User: What surface does this nanobody cover on succinate dehydrogenase from Gemmobacter aquarius?

Target sequence: MRLILALTVLPFLAACSPEDVADKVGRRTAETVVQPVVGSGAATQCVVQNADAAEVQTLVRDVGTVAGSSTEALIRTIAARAPTQDCFRAAGIAAPVF

Starting nanobody: EVQLVESGGGVVQPGGSLRLSCAASGSISGVLLTAWYRQAPGKQRELVALILAGGYTQSADSVKGRFTISRVNAKDTVYLQMNSLRPEDTALYYCYMLLDSDDELYHYWGQGTLVTVSS

In silico complex, binder last:
């Protein structure tokens, strides 16, 4: 007797979930907000890489506008993290001043 | 070159509804994000709503629950459904697109469509 025919091999086909797509697109978008503040592509990548998902979504809200003081403060907070500082050092760049 | 064309603006009473449309002219690829912004006289331009590639959306707190951004099929047309309109929603509404082409980011703005909510 085989009641295990309901044993479904369900490979979750979510190789690219909506959340994963939103995170990748969100981080690429956040670069447009961060780069005018930190002044270089390398520093931008370091900051965006070390933002958590909620921070990325906050940065995305400023797309198409000039960053305000609260957004600059968020970028400053991310830039000050040890992993972000390590990223600047590994890229051979000085920590941005802004 | 991409040109964005907004439509659907007009004059409406408080509590009314409007649906804004944004369509890109020409062939486009690499759209990361489409958004609606608004600017009232004497105020800074502010984000109203955005939709990312992949369908994720965000809205400003001031319009949450009243405005819905959506994208319909492969036409690359984005809509802003505006319900329960208030006088403070009166503004020029702009469509914006961010494109990623060959690892370069491109910004496109429409000319705007005027929404007037008159009491």
């Amino acid at each position: 007797m085989r009641l295990i025919l309901a044993l479904t091999v369900l490979p979750f086909l979510a190789a690219c979930s909506p959340e994963d797509v939103a995170d990748k697109v969100g981080r690429r978008t956040a670069e447009t907000v961060v780069q005018p503040v930190v002044g270089s592509g390398a520093a931008t990548q370091c900051v965006v890489q070390n933002a958590d998902a909620a921070e990325v979504q906050t940065l995305v809200r400023d797309v198409g506008t000039v960053a305000g003081s609260s957004t600059e403060a968020l970028i400053r907070t991310i830039a000050a993290r040890a992993p972000t500082q390590d990223c600047f050092r590994a890229a051979g760049i000085a920590a941005p001043v802004f | 070159e991409v040109q964005l064309v907004e439509s659907g603006g007009g004059v409406v009473q408080p509590g009314g509804s409007l649906r804004l449309s944004c369509a890109a002219s020409g062939s486009i690829s690499g759209v990361l994000l489409t958004a609606w912004y608004r600017q009232a006289p004497g105020k800074q331009r502010e984000l109203v709503a955005l939709i990312l590639a992949g369908g994720y959306t965000q809205s400003a707190d001031s319009v949450k629950g009243r405005f819905t951004i959506s994208r319909v099929n492969a036409k690359d047309t984005v809509y802003l459904q505006m319900n329960s309109l208030r006088p403070e929603d009166t503004a020029l509404y702009y469509c914006y697109m961010l494109l990623d082409s060959d690892d370069e980011l491109y910004h496109y703005w429409g000319q705007g469509t005027l929404v007037t909510v008159s009491s």

Reply: It covers two helical stretches of the target, one carrying Val25, Arg28, Thr29 and Thr32, the other Gln57, Val60 and Arg61, plus the loop from Val63 to Thr65. All three binding loops (CDRs) take part, along with framework residues. Numbering is sequential along each chain, not by an antibody scheme. The structures and effects described here come from modelling, with no experimental test.

Each variant mutates the parent, meaning the best nanobody so far.

User: What does Ala53→Gly/Gln58→Glu do?

Reply: Predicted binding is essentially unchanged, so the starting design remains the parent. In CDR2, Gln58 hydrogen-bonds to the target's Gln57 and Arg61, and glutamate trades those bonds for a salt bridge with Arg61. Gly53, lacking alanine's methyl group, only grazes target Val25. Gains and losses may cancel.

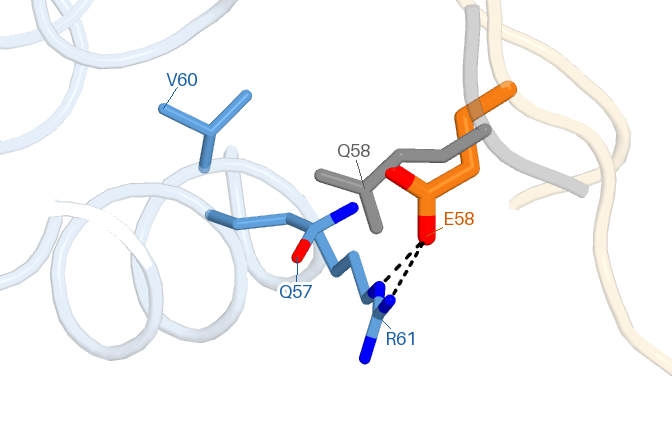
Gln58→Glu beside target Gln57, Val60 and Arg61, with the old side chain gray, the new one orange and target residues blue. In every panel, a dashed line is a polar contact in that particular model; the text goes by what most predictions agree on, which may be fewer bonds.

User: And Leu32→Gln/Ala53→Phe/Tyr96→Trp?

Reply: This is predicted to diminish binding sharply and is dropped. In the parent, Leu32 and Ala53 both touch target Val25, while Tyr96 lies against target Val63 and Gly64. The variant has no reliable bound structure, so its contacts are unknown. A polar group beside valine or crowding by larger rings could be responsible.

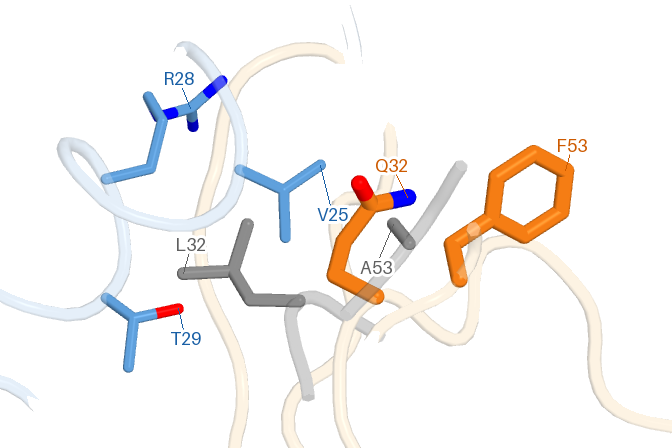
Leu32→Gln and Ala53→Phe near target Val25, Arg28 and Thr29.

User: What about Leu52→Ile/Gln58→Glu/Leu105→Phe?

Reply: The combination is predicted to boost binding and becomes the parent. In CDR3, Phe105 keeps leucine's contacts with target Arg28 and Thr32 and also reaches Glu31; a flat ring suits the long side chains along this helix. Glu58 again pairs with target Arg61. Ile52 gives up leucine's contact with target Val25 and only brushes Val21, Gly26 and Val60. No single mutation can take the credit.

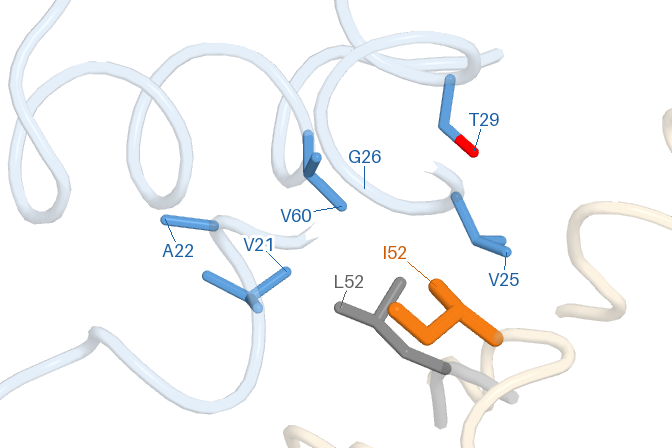
Leu52→Ile among target Val21, Val25, Gly26 and Val60.

User: How does Glu58→Met/Phe105→Leu compare?

Reply: It is predicted to diminish binding greatly, so the parent stays. Uncharged Met58 cannot form the salt bridge with target Arg61 and rests against Gln57 instead. Leu105 still meets target Arg28 and Thr32 but no longer Glu31. Either loss could matter.

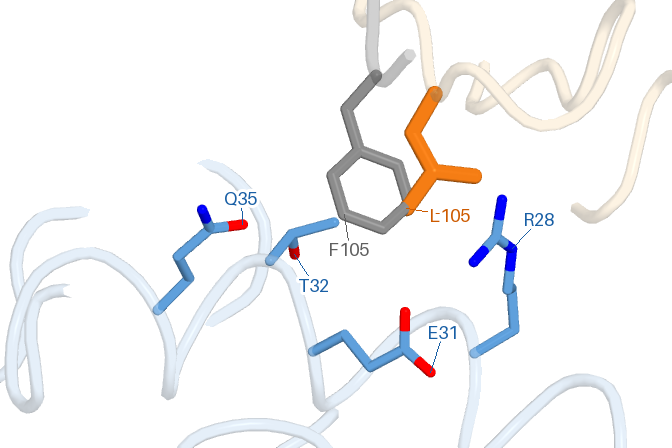
Phe105→Leu beside target Arg28, Glu31 and Thr32.

User: And Tyr56→Phe/Glu58→Met/Phe105→Leu?

Reply: Again the parent stays, as the variant is predicted to diminish binding severely. The same salt bridge and Glu31 contact disappear. Tyr56 in CDR2 touches target Asp20 and Val21 and hydrogen-bonds to Gln57, whereas phenylalanine, without the hydroxyl, touches Ala22 instead. The other two mutations already carry a large penalty, so this says little about Phe56.

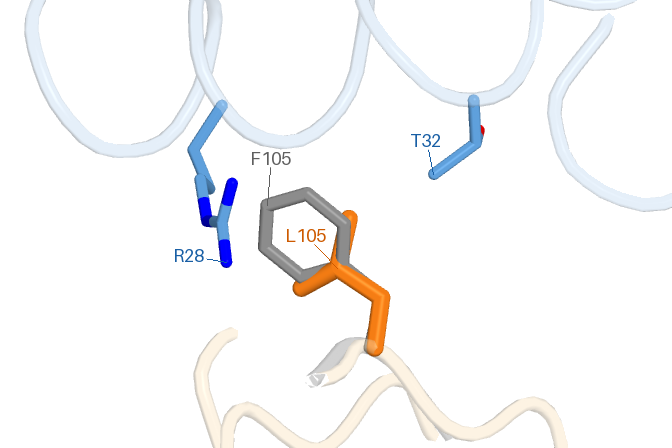
Phe105→Leu near target Arg28 and Thr32, with the parent overlaid on the variant's pose.

User: What happens with Ile52→Ser/Tyr96→Asp/Asp100→Asn?

Reply: These are predicted to diminish binding heavily and are discarded. No dependable complex emerges, but chemistry suggests reasons. Asn100 lacks the charge that pairs Asp100 with target Arg28. Asp96 replaces the ring against target Val63 and Gly64 with a short acid, and Ser52 is small and polar for a spot near valines.

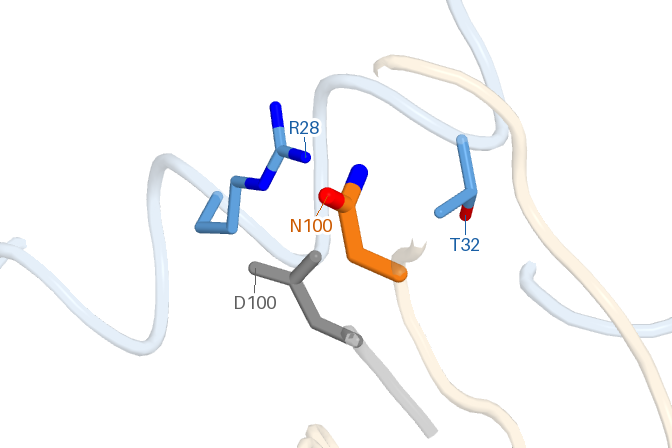
Asp100→Asn near target Arg28 and Thr32, with the variant overlaid on the parent's pose.

User: How about Ala53→Tyr/Asp100→Trp/Phe105→Tyr?

Reply: The set is predicted to diminish binding steeply and is not kept. Its placement is uncertain. All three side chains grow, possibly crowding the target helix that carries Val25 and Arg28, and tryptophan cannot replace Asp100's salt bridge. The effect of Tyr105's added hydroxyl cannot be separated out.

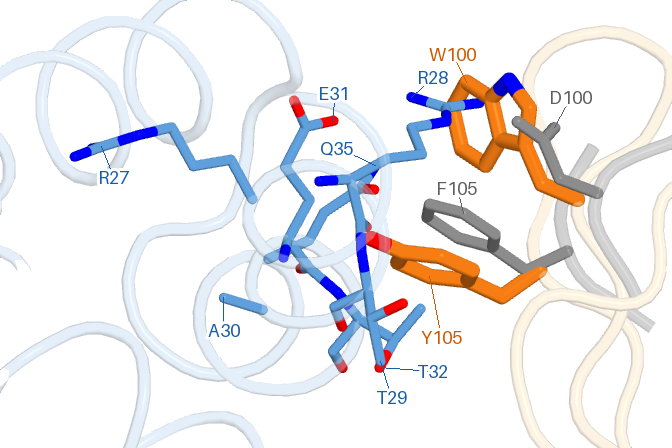
Phe105→Tyr and Asp100→Trp along target Arg28, Glu31 and Thr32, with the variant overlaid on the parent's pose.

User: What does Leu33→Ala/Ser101→Glu do?

Reply: The pair is predicted to boost binding, and both enter the parent. Leu33 in CDR1 touches target Thr29 and Val63, while alanine just skims Thr29. Meanwhile, the nanobody's Ile52 gains firm contact with target Val25 and Val60, and its Tyr37 with Thr65. The smaller residue may let the surfaces settle together. Position 101 has no lasting contact before or after, though its new charge could contribute.

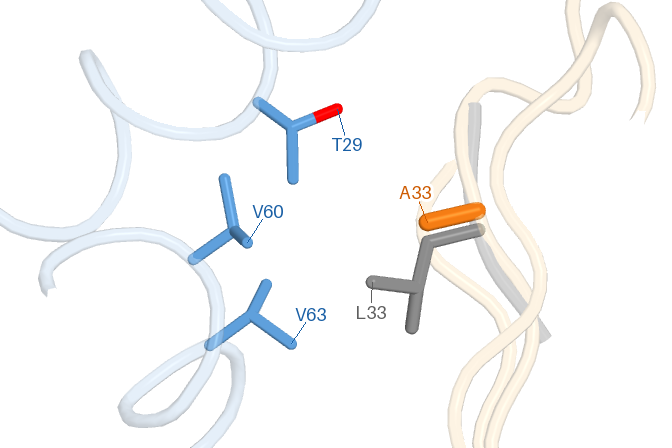
Leu33→Ala near target Thr29, Val60 and Val63.

User: And Gly30→Asp/Tyr106→His?

Reply: Predicted binding hardly moves, and the parent is retained. Neither position, in CDR1 and CDR3 respectively, holds a steady contact with the target in either form, which plausibly explains the tolerance.

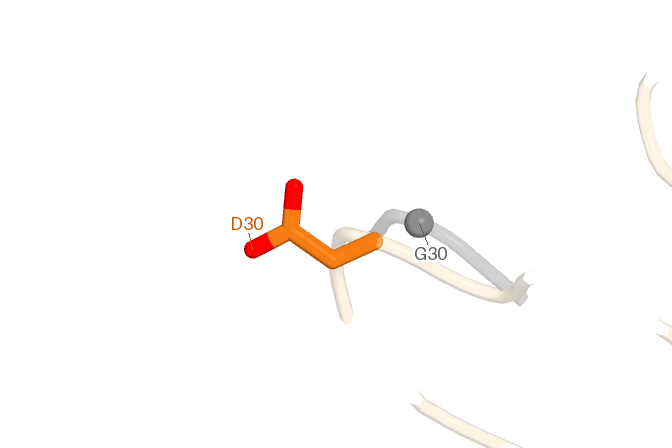
Gly30→Asp, with no target residue close enough to be drawn.

User: What about Gly54→Pro/Gly55→Arg/Leu99→Arg?

Reply: Together they are predicted to boost binding, giving a new parent. None of the old residues contacts the target steadily, and among the new ones only Arg55 brushes it, at Cys16. The neighbouring Tyr56 also gains contact with target Cys16. Replacing two flexible glycines might steady CDR2, but the contacts explain little of the gain.

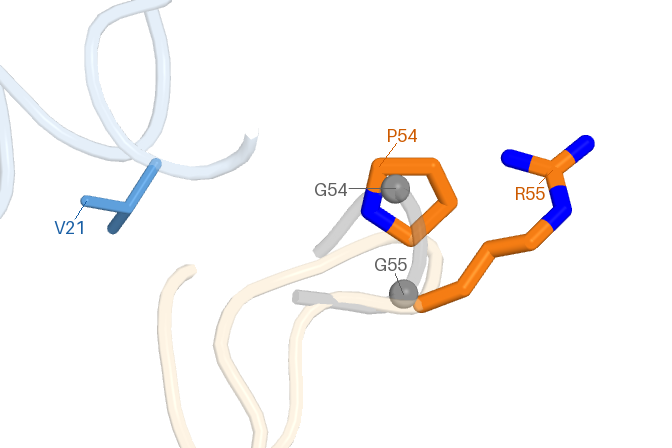
Gly55→Arg and Gly54→Pro near target Val21.

User: How does Leu98→Met/Asp100→Asn/Phe105→Leu fare?

Reply: It is predicted to diminish binding drastically and is set aside. The model cannot place it with confidence. In the parent, these CDR3 residues grip one target helix: Leu98 at Thr29 and Thr32, Asp100 at Arg28, and Phe105 from Arg28 to Thr32. Losing a charge and a ring while reshaping the leucine may loosen that grip.

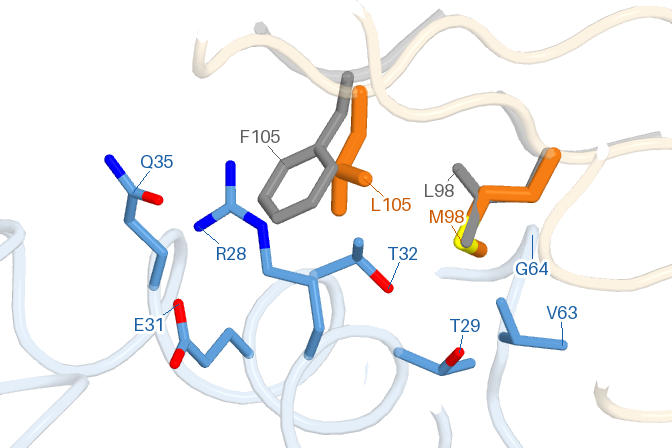
Phe105→Leu and Leu98→Met near target Arg28, Thr29, Glu31 and Thr32, with the variant overlaid on the parent's pose.

User: And Tyr56→Phe/Glu58→Arg/Leu98→Gln?

Reply: The parent stands, since this is predicted to diminish binding by a wide margin. With no trustworthy bound arrangement, the reasons are inferred. Arg58 would bring positive charge toward target Arg61, Phe56 cannot make tyrosine's hydrogen bond to target Gln57, and Gln98 puts an amide where leucine lay against two target threonines.

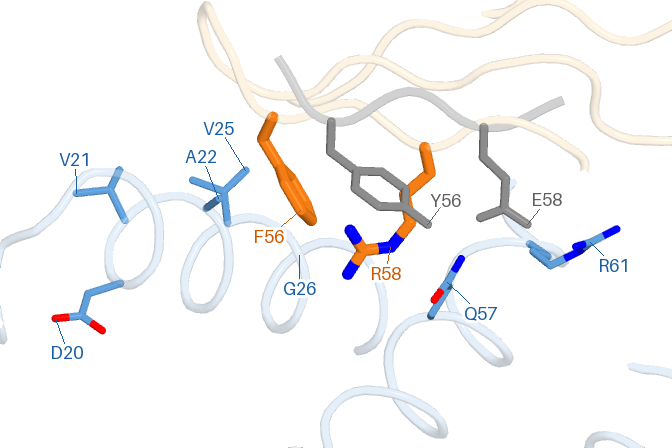
Tyr56→Phe and Glu58→Arg near target Asp20, Val21, Gln57 and Arg61.

User: What about Asp100→Glu/Asp103→Leu?

Reply: Binding is predicted to stay about level, and the parent is kept. Both aspartates form salt bridges with target Arg28. The longer Glu100 preserves its bridge, while Leu103 makes only glancing contact with that arginine. This suggests that one acid, at position 100, can be enough.

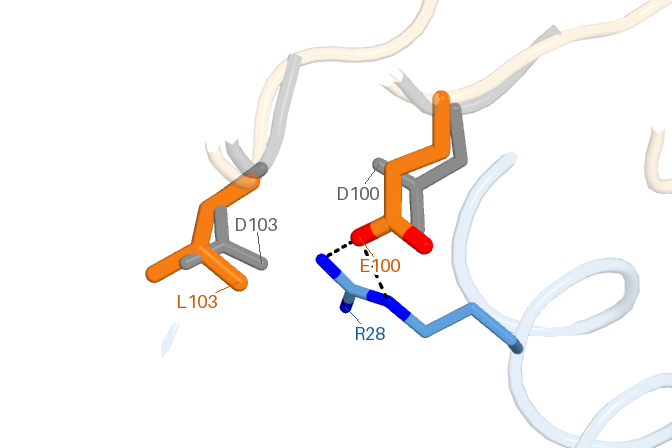
Asp100→Glu and Asp103→Leu beside target Arg28.

User: And Tyr56→Phe/Asp103→Asn?

Reply: This pair is predicted to diminish binding and is not adopted. Phe56 still touches target Gln57 but loses the hydrogen bond, along with its contacts to Cys16, Asp20 and Val21. Asn103 has a backbone hydrogen bond to target Arg28 in place of the salt bridge. Since the previous variant tolerates losing that bridge, the missing hydroxyl is the likelier cause, though it is not isolated.

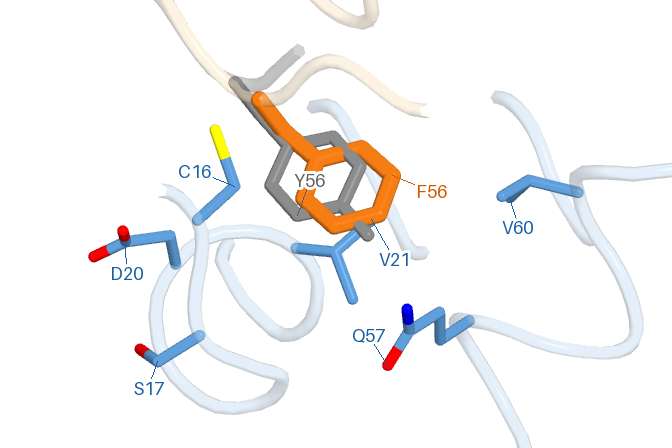
Tyr56→Phe among target Cys16, Asp20, Val21 and Gln57.

User: What happens with Ala53→Asn/Tyr56→Asn/Leu98→Gln?

Reply: The three amides are predicted to diminish binding strongly and are left behind. The complex is too uncertain to read new contacts from. Asn56 is probably too short to span target Cys16, Val21 and Gln57 as tyrosine does, while Asn53 and Gln98 replace nonpolar groups near target Val25 and Thr29, respectively.

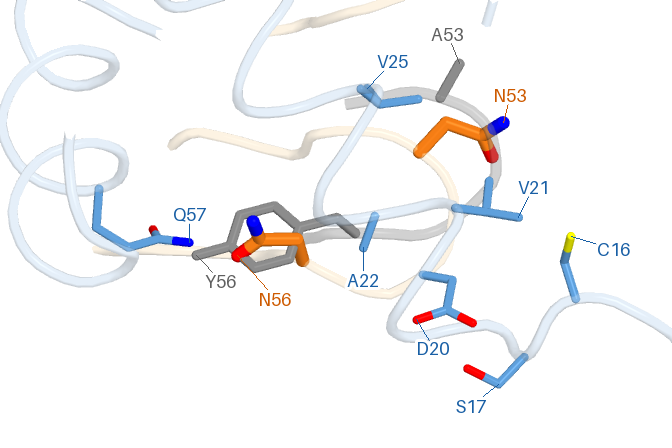
Tyr56→Asn and Ala53→Asn near target Cys16, Asp20, Val21, Val25 and Gln57.

User: How about Ala33→Val/Ile52→Ala/Thr57→Asp?

Reply: These are predicted to diminish binding substantially, leaving the parent in place. Ala52 loses isoleucine's hold on target Val60 and scarcely reaches Val25. Val33 presses more closely on target Thr29, and the nanobody's Asp57 loses threonine's faint contact with target Cys16. Tyr56 also slips from target Cys16 and Asp20. A new salt bridge between Arg55 and target Asp23 apparently cannot make up for the lost packing.

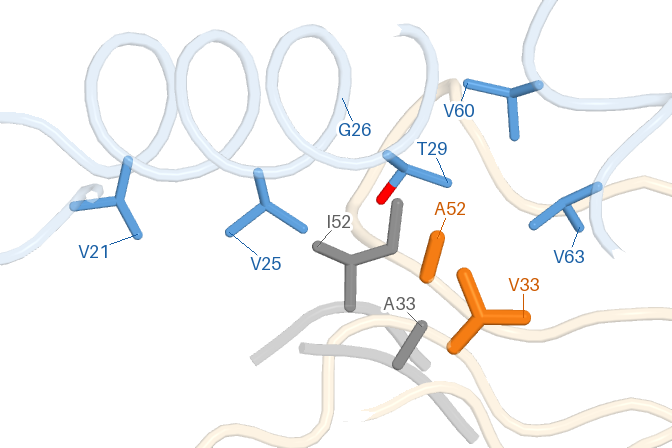
Ile52→Ala and Ala33→Val near target Val25, Thr29 and Val60.

User: What does Glu58→Gln/Phe105→Leu do?

Reply: Restoring these starting residues is predicted to diminish binding markedly, so they are not taken up. Gln58 recovers its hydrogen bonds to target Gln57 and Arg61 but loses the salt bridge. Leu105 loses target Glu31, and Asp103's bridge to target Arg28 also disappears. Because Gln58→Glu brings no net gain alongside Ala53→Gly, the ring at 105 may matter more, but neither position is changed alone.

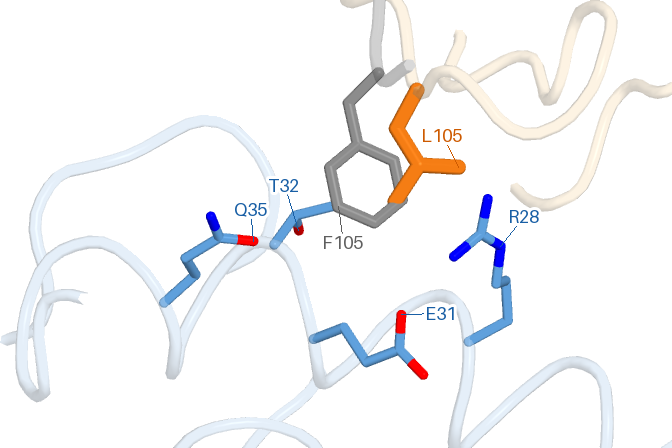
Phe105→Leu beside target Arg28, Glu31, Thr32 and Gln35.

User: Which design comes out best, and what does this target want?

Reply: The best carries Leu33→Ala/Leu52→Ile/Gly54→Pro/Gly55→Arg/Gln58→Glu/Leu99→Arg/Ser101→Glu/Leu105→Phe. It is predicted to boost binding greatly over the start, with a confidently modelled interface.

Final nanobody: EVQLVESGGGVVQPGGSLRLSCAASGSISGVLATAWYRQAPGKQRELVALIIAPRYTESADSVKGRFTISRVNAKDTVYLQMNSLRPEDTALYYCYMLRDEDDEFYHYWGQGTLVTVSS

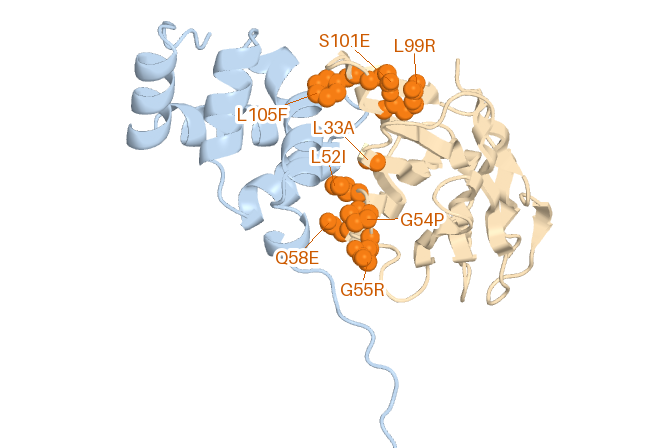
The whole final complex, with the target pale blue, the nanobody pale orange and side chains that differ from the start as orange spheres.

The predictions favor acids facing the target's two arginines: Asp or Glu at nanobody position 100 for Arg28, and Glu58 for Arg61. The second acid on Arg28, Asp103, appears replaceable.

Around those pairs, they favor nonpolar and aromatic packing. Phe105 and Leu98 cover the target helix from Arg28 to Thr32, and Ile52 spans target Val25 and Val60. Tyr56 contacts target Cys16, Asp20 and Val21, with a hydroxyl for Gln57. Tyr96 and the framework's Tyr37 and Trp109 cover the target loop from Val63 to Thr65. Small alanines suit nanobody positions 33 and 53.

They disfavor variants that remove the charge at nanobody position 58 or 100, replace Phe105 or Tyr56, shrink Ile52, enlarge Ala53, or put polar residues at 32, 96 or 98. These preferences all come from combined mutations, so each residue's share remains an inference.